The target is the 3'-5' exoribonuclease Rv2179c-like domain-containing protein from Atopomonas.

Target sequence: MALVFIDTEFTALADDARLISLALVGEGGAPVFYVEVNDHWDETQCSEFVREVVLPQLNMAEDGMGLAEAALALRCFIEALGEHVEIASDAPGWDGAMLEQLFSASGVPWPGRLQRKLRNVGHLRDHLPDSLFPHHALDDAKQLARAWAAL

Starting minibinder: GNLHLEGLTAKEAAEEFEKVMSKYKPGDLLIVQYIAMKNGREVEVWFAVLPEKDDILIAYMDKAKGKVRVKEAKNLKELVEKFLSILEAQ

Predicted starting complex, target first:
């Protein structure tokens, strides 16, 4: 069983939230997966917080791809781990919904070796300042992996 | 549908891609996983035909960069060309 840490950024804390970015970071800090989705949302769907904090940290020239491309890339990453995969999240309701959206809206099938239920590791944040989580999916997922390793 | 191709040469796999694609219907879902050994290492390439996409998607692990890469092919000829190029670079 491989354990990986997820974080996602999305347009708003709402039922119609749309995925902006997603990261997976392996136990121990590697391997790393990161994408920014460029064809699934637009700025008018974003809350003021997302426009002011999340969007300025994106680098679409480097990390941007479409929703379908991101889903296939994630499937390739999961399959390359070579074993059954469990995802840990500090907000499994939101991250789980975004992950489900990625596969369902793209039409790419959920990977068979990827466990559907996310492990809740929200307690890892209870002892950390918010400043360690700058609202960038990759940086935030790396911080979860670091917090896990320090236990 | 899903198709798993294991132990084929690149050219044999390309021939299988062509056969499967000759039966493709608009709106069908097709996911293909290709697995082979090259220089003692496992090489894995995925391609997908999705109902909502015009282009064929090709995903693979770029081991030199440690990143998954995705390319697009607009037709079968371009798919085979890019597939073979990816395998040669592995």

Every structure here is a model, and every effect on binding is an estimate that no experiment has tested.

## Mutant 1: A59Y

The binder's A59, on its fourth strand, rests against L72 in a target helix. What does A59Y do to binding strength?

Predicted binding falls sharply, and the starting design remains the running best. The mutant has no reliable placement on the target. Alanine offers only a methyl group, and a tyrosine ring probably cannot fit in the same space.

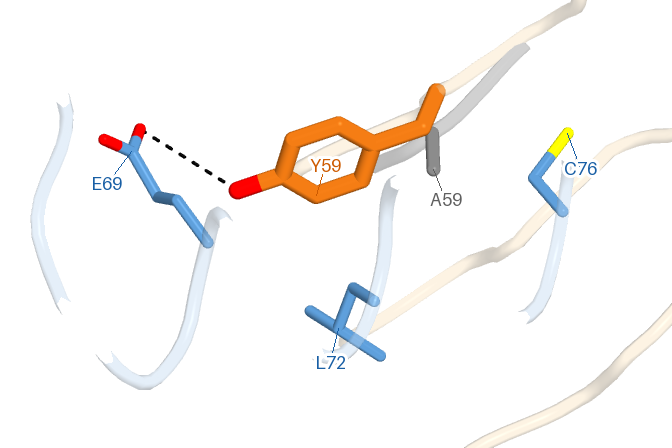
A59Y near target E69, L72 and C76, with the old side chain gray, the new one orange and target residues blue. Throughout, dashed lines are the polar contacts of just the one model drawn; the discussion ignores those that don't recur across predictions.

## Mutant 2: I31G

On the binder's second strand, I31 leans on P109 in a target loop. Should we expect I31G to boost binding?

Yes, a large boost is predicted, and this becomes the running best. Glycine makes no lasting contact itself, but its surroundings shift. Binder L29 reaches target R75 and binder E44 meets target C76 and E79, while binder K53, L57 and V70 lose some packing. Removing the side chain may let the sheet settle differently against the helix.

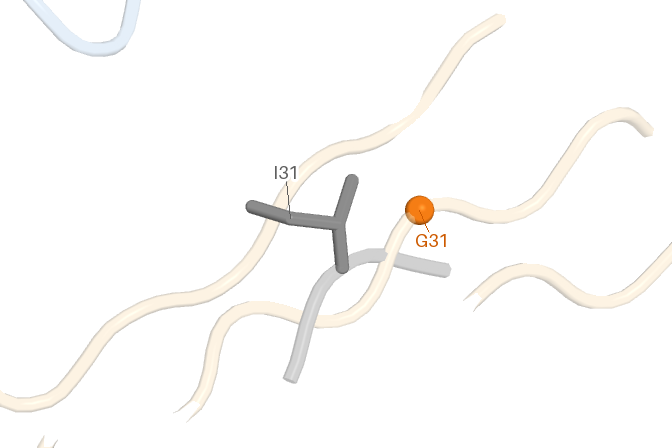
I31G, with the old binder superimposed on the new pose and no target residue close enough to draw.

## Mutant 3: E44I

Binder E44, on the third strand, now lies against target C76, E79 and A80. Would the E44I mutant outcompete the running best?

No, it is predicted to lose by a wide margin. Isoleucine keeps C76 and A80 but misses E79. Binder M61 gains target A80, while binder A59 loses target C76. A branched, nonpolar side chain may suit this spot less than flexible, polar glutamate, though these modest shifts hardly explain so large a drop.

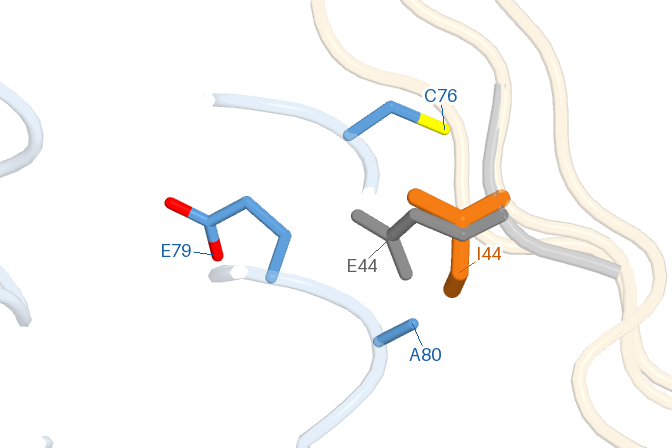
E44I with target C76, E79 and A80.

## Mutant 4: K53D

K53, in a binder loop, forms a salt bridge with target E69. Could K53D give the binder a tighter hold?

No, the predicted hold stays similar, and we keep lysine. Aspartate has no stable partner. Binder E44 leaves the helix, while binder W46, A48 and L50 pick up target A80, C76 and L72, respectively. The salt bridge appears dispensable, perhaps because water competes for exposed charges or because the new packing compensates.

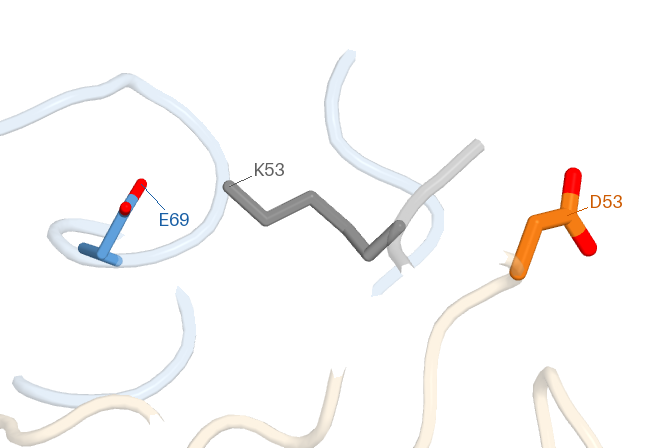
K53D beside target E69.

## Mutant 5: F47W

Binder F47, on the third strand, only grazes target L72. How does F47W affect binding strength?

Modelled binding drops steeply, and no convincing complex emerges. Side chains alternate sides along a strand, so with W46 and A48 facing the target, F47 probably points mostly into the binder. The larger tryptophan may disturb the fold that supports the binding face.

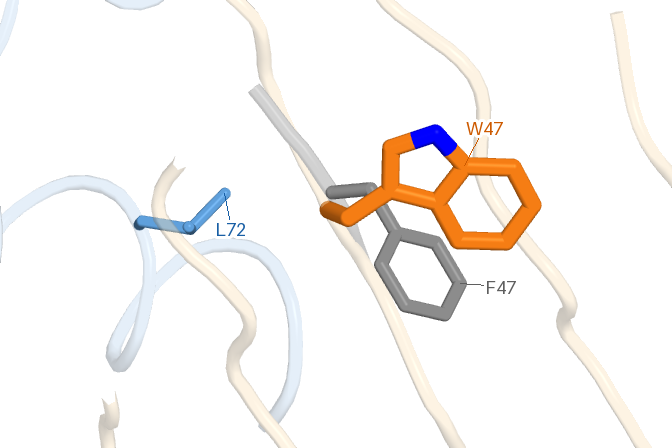
F47W near target L72.

## Mutant 6: L57T

On the binder's fourth strand, L57 covers target A68 and E69. Is L57T likely to boost binding?

No, expect a large decline. Threonine touches target L72 instead and gives up both of leucine's partners. It is shorter and more polar, so it probably cannot cover this end of the helix as well.

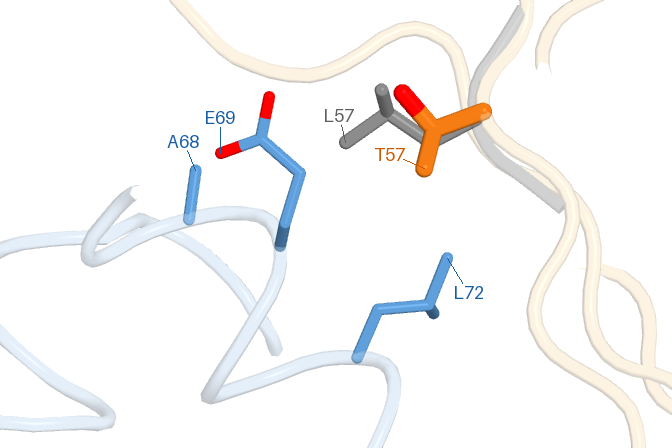
L57T with target A68, E69 and L72.

## Mutant 7: E72D

The binder's E72, on its fifth strand, sits close to another negative charge, target E69. Would the E72D mutant beat the running best for the target?

No, the prediction puts it far behind. The shorter aspartate withdraws from the target, but binder E44 also loses target C76 and E79, and binder W46 loses target L72. Aspartate tends to suit strands less well than glutamate, which may outweigh any relief from repulsion.

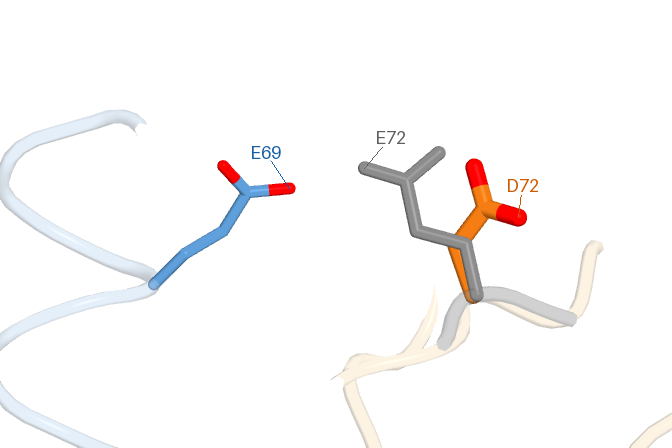
E72D beside target E69.

## Mutant 8: A48E + K63R + V70K

Binder A48 sits against target L72. In a binder loop, K63 touches target A80 and hydrogen-bonds to its backbone, while binder V70 lies on target M65 and E69. Could A48E + K63R + V70K tighten the hold?

No, the computed hold is far looser, with no dependable binding arrangement. Putting a charge against leucine at binder position 48 is a plausible cause, but the mutations come together and we cannot assign the blame.

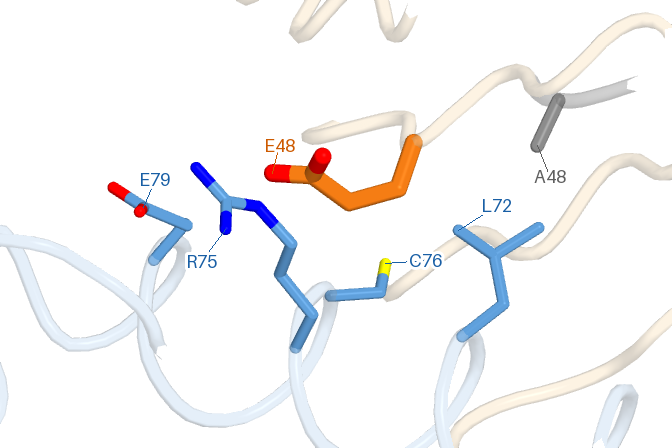
A48E near target L72, R75, C76 and E79, with the mutant superimposed on the earlier design's pose.

## Mutant 9: V70Y

Stay with the binder's V70, on the fifth strand against target M65 and E69. What is the impact of V70Y on binding strength?

Predicted strength falls a long way, and the binder's position becomes uncertain. Compact valine suits a strand, and tyrosine may be too bulky here. The previous mutant also lengthened this side chain, although its other mutations cloud the comparison.

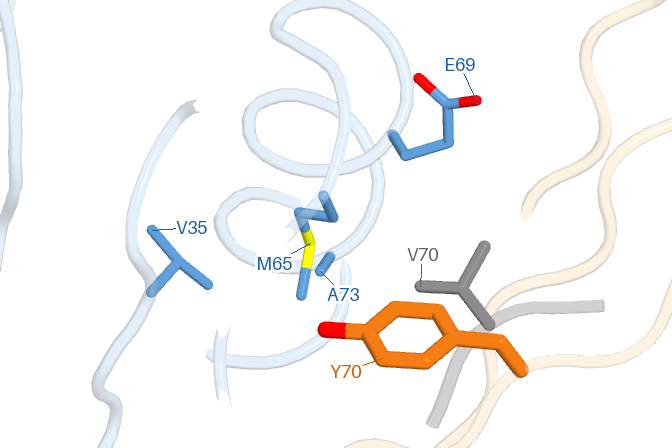
V70Y with target V35, M65, E69 and A73.

## Mutant 10: A36G

A36, on the binder's second strand, has no regular contact with the target. Should we expect a boost from A36G?

Yes, a clear boost is predicted, making I31G + A36G the running best. Glycine stays out of contact too. Binder W46 gains target A80, binder A48 gains target C76, and binder L50 gains target L72, while binder E44 leaves the helix. Added flexibility might help the sheet settle, but K53D produced the same exchange without benefit, so these contacts alone do not explain the gain.

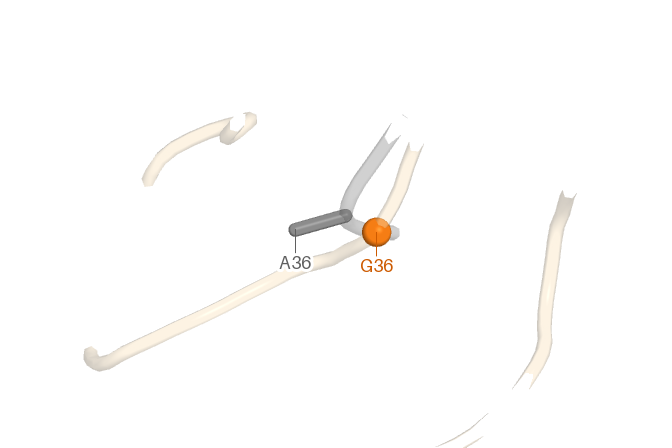
A36G, with no target residue near enough to draw.

## Mutant 11: F47M + E52L + L57T

Binder F47 now brushes target C76, the binder's loop residue E52 brushes target A68, and binder L57 still covers target A68 and E69. Would F47M + E52L + L57T outcompete the running best?

No, it is expected to lose badly. M47 still only brushes C76, L52 finds no partner, and T57 again shifts to target L72. Binder A48 loses its packing, and binder K63 loses its hydrogen bond. L57T was harmful alone and is a reasonable suspect, though the others may contribute.

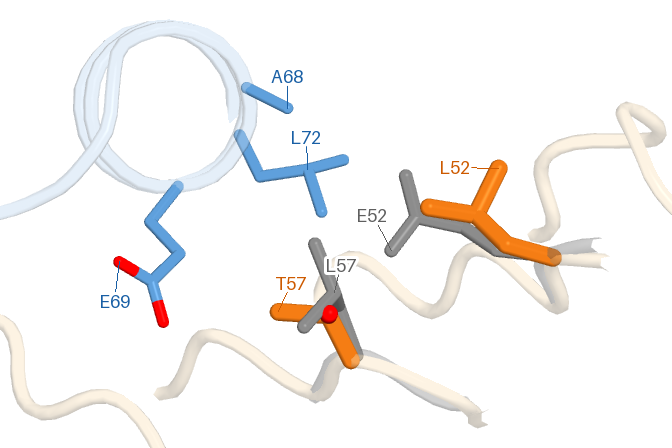
L57T and E52L with target A68, E69 and L72.

## Mutant 12: A59E + K63A + K67R

Binder A59 touches target L72, binder K63 hydrogen-bonds to the backbone of target A80, and the binder's loop residue K67 has no steady partner. Could A59E + K63A + K67R strengthen the grip?

No, the modelled grip is much weaker, and no credible placement is found. Glutamate brings bulk and charge to an apparently tight, nonpolar spot, and alanine cannot supply lysine's side-chain hydrogen bond. Either could matter, and this mutant does not separate them from each other or from K67R.

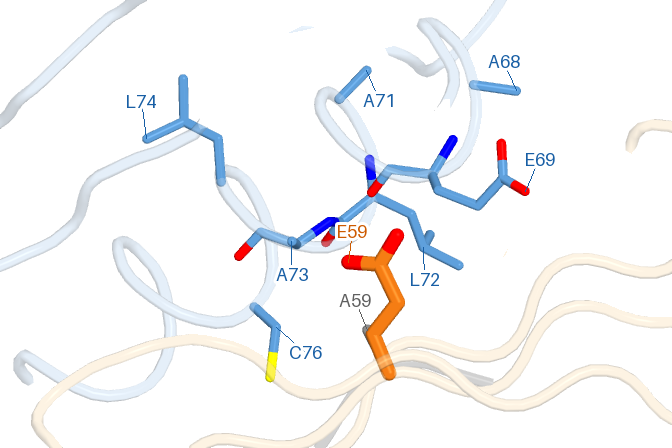
A59E superimposed on the earlier design's pose, near target residues including E69, L72, A73 and C76.

## Mutant 13: L57M

Return to binder L57, lying across target A68 and E69. How does binding strength respond to L57M?

Predicted strength is about the same, so leucine stays. Methionine keeps both partners and adds target L72, while binder M61 loses target F77. Set beside threonine, this suggests that the position needs a fairly long, nonpolar side chain that reaches A68 and E69, and that reaching L72 is not enough.

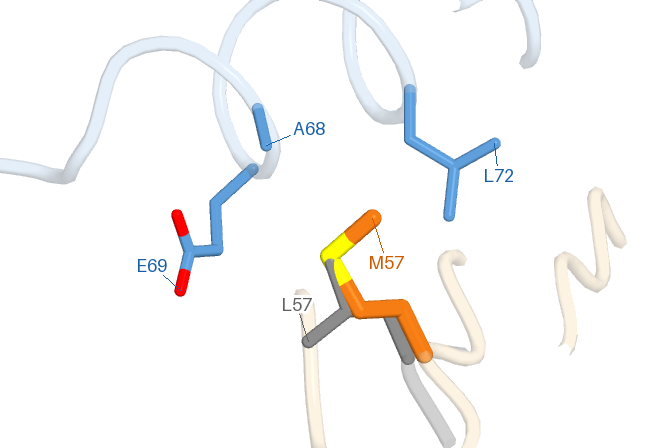
L57M with target A68, E69 and L72.

## Mutant 14: M61E

On the binder's fourth strand, M61 nestles against target F77 and A80. Should we expect M61E to improve binding?

No, a steep decline is predicted. Glutamate only skims target C76 and A80, and binder K63 loses its hydrogen bond. Binder K67 gains salt bridges to target E62 and D63, and binder V68 meets target F33, but these do not make up the loss. A charge is probably a poor substitute for methionine on this nonpolar patch.

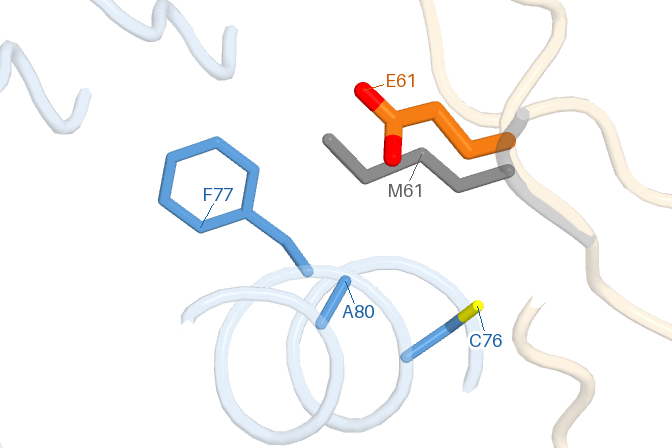
M61E with target C76, F77 and A80.

## Mutant 15: N2H + G31I + L50F

Binder N2, on the first strand, and binder G31 make no lasting target contact, while binder L50, on the third strand, touches target L72. Would N2H + G31I + L50F outcompete the running best?

Yes, it is predicted to come out clearly ahead, and we carry all these mutations forward. H2 grazes target E79. The restored I31 now packs against target E79 rather than P109, and F50 keeps L72 while extending to target G107 and V108.

A ring bridging helix and loop is an attractive explanation, but no mutation here is tested alone. Isoleucine's return also suggests that the earlier benefit of glycine depended on its surroundings.

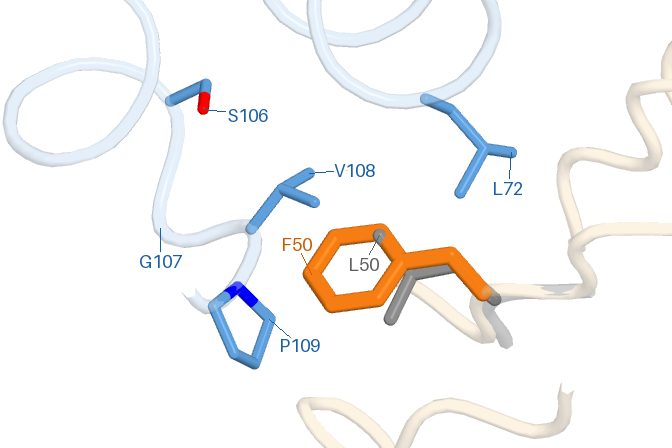
L50F with target L72 and the stretch from S106 to P109.

## Mutant 16: F47S + F50W + A59L

Binder F47 lightly touches target C76, binder F50 spans target L72, G107 and V108, and binder A59 meets L72. Could F47S + F50W + A59L give a firmer hold?

No, the predicted hold is far weaker, with no trustworthy model of the complex. Serine may leave a cavity in the binder, while tryptophan and leucine may crowd the interface. This combination cannot tell us whether F50W alone would be tolerated.

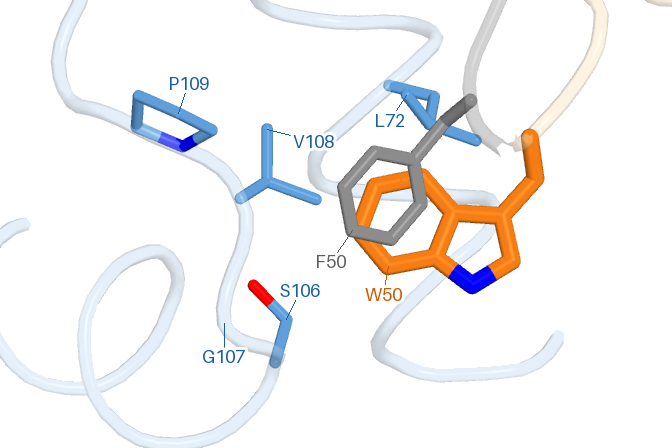
F50W with target L72, S106, G107, V108 and P109.

## Mutant 17: A59L

Now take binder A59 by itself, still resting on target L72. What does A59L do to binding strength?

Computed binding decreases greatly, again without a reliable placement. This mutation alone could therefore account for the previous result. Tyrosine, leucine and, in combination, glutamate all fare poorly here, which points to limited space, since even a nonpolar replacement is not tolerated.

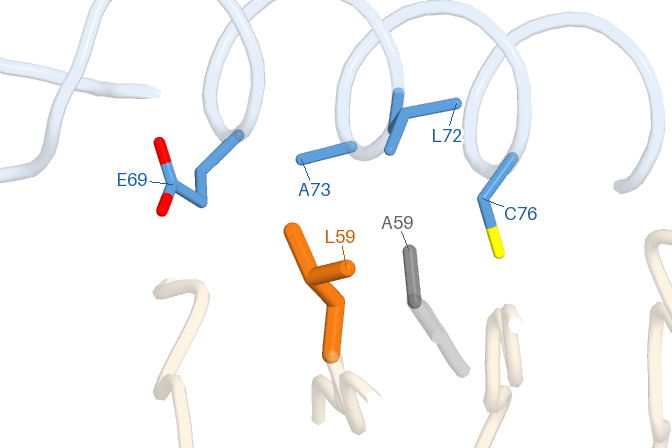
A59L with target E69, L72, A73 and C76.

## What the target wants

The best design overall is mutant 15, which differs from the start by N2H + A36G + L50F. It is predicted to bind far better than the starting design, and its interface is modelled with confidence.

Final sequence: GHLHLEGLTAKEAAEEFEKVMSKYKPGDLLIVQYIGMKNGREVEVWFAVFPEKDDILIAYMDKAKGKVRVKEAKNLKELVEKFLSILEAQ

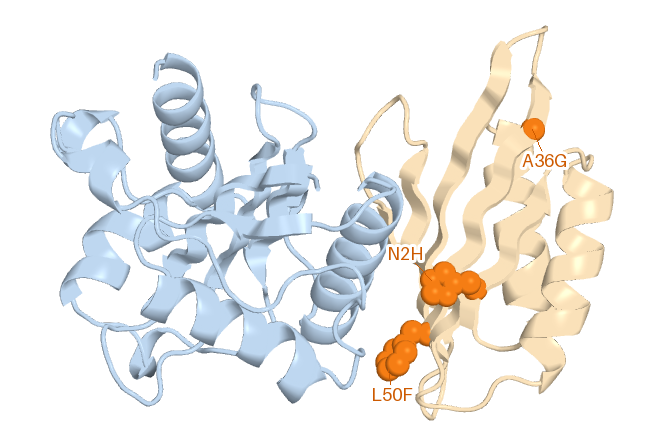
The final complex, with the target pale blue, the binder pale orange and side chains that differ from the start as orange spheres.

The predictions favor a largely nonpolar sheet laid along the target helix from A68 to A80. At its center, binder A48 and A59 sit against target L72. The case for staying small is strong at position 59 and only suggestive at 48.

Longer nonpolar side chains surround that center. Binder position 57 takes leucine or methionine over target A68 and E69, binder M61 covers target F77 and A80, and binder W46 and I31 pack against target E79. Binder F50 and L29 reach the target loop from G107 to P109. Binder V68 lies on target F33, A73, C76 and F77, with compact V70 nearby on target E69 and A73. The backbone hydrogen bond from binder K63 to target A80 seems worth keeping, though it is never tested alone.

In the binder, the predictions argue against bulk at 59 and 70, threonine at 57, a negative charge at 61, and the mutations E44I, F47W and E72D. They give little reason to chase salt bridges, and favor close nonpolar packing with room for the sheet to settle against the helix.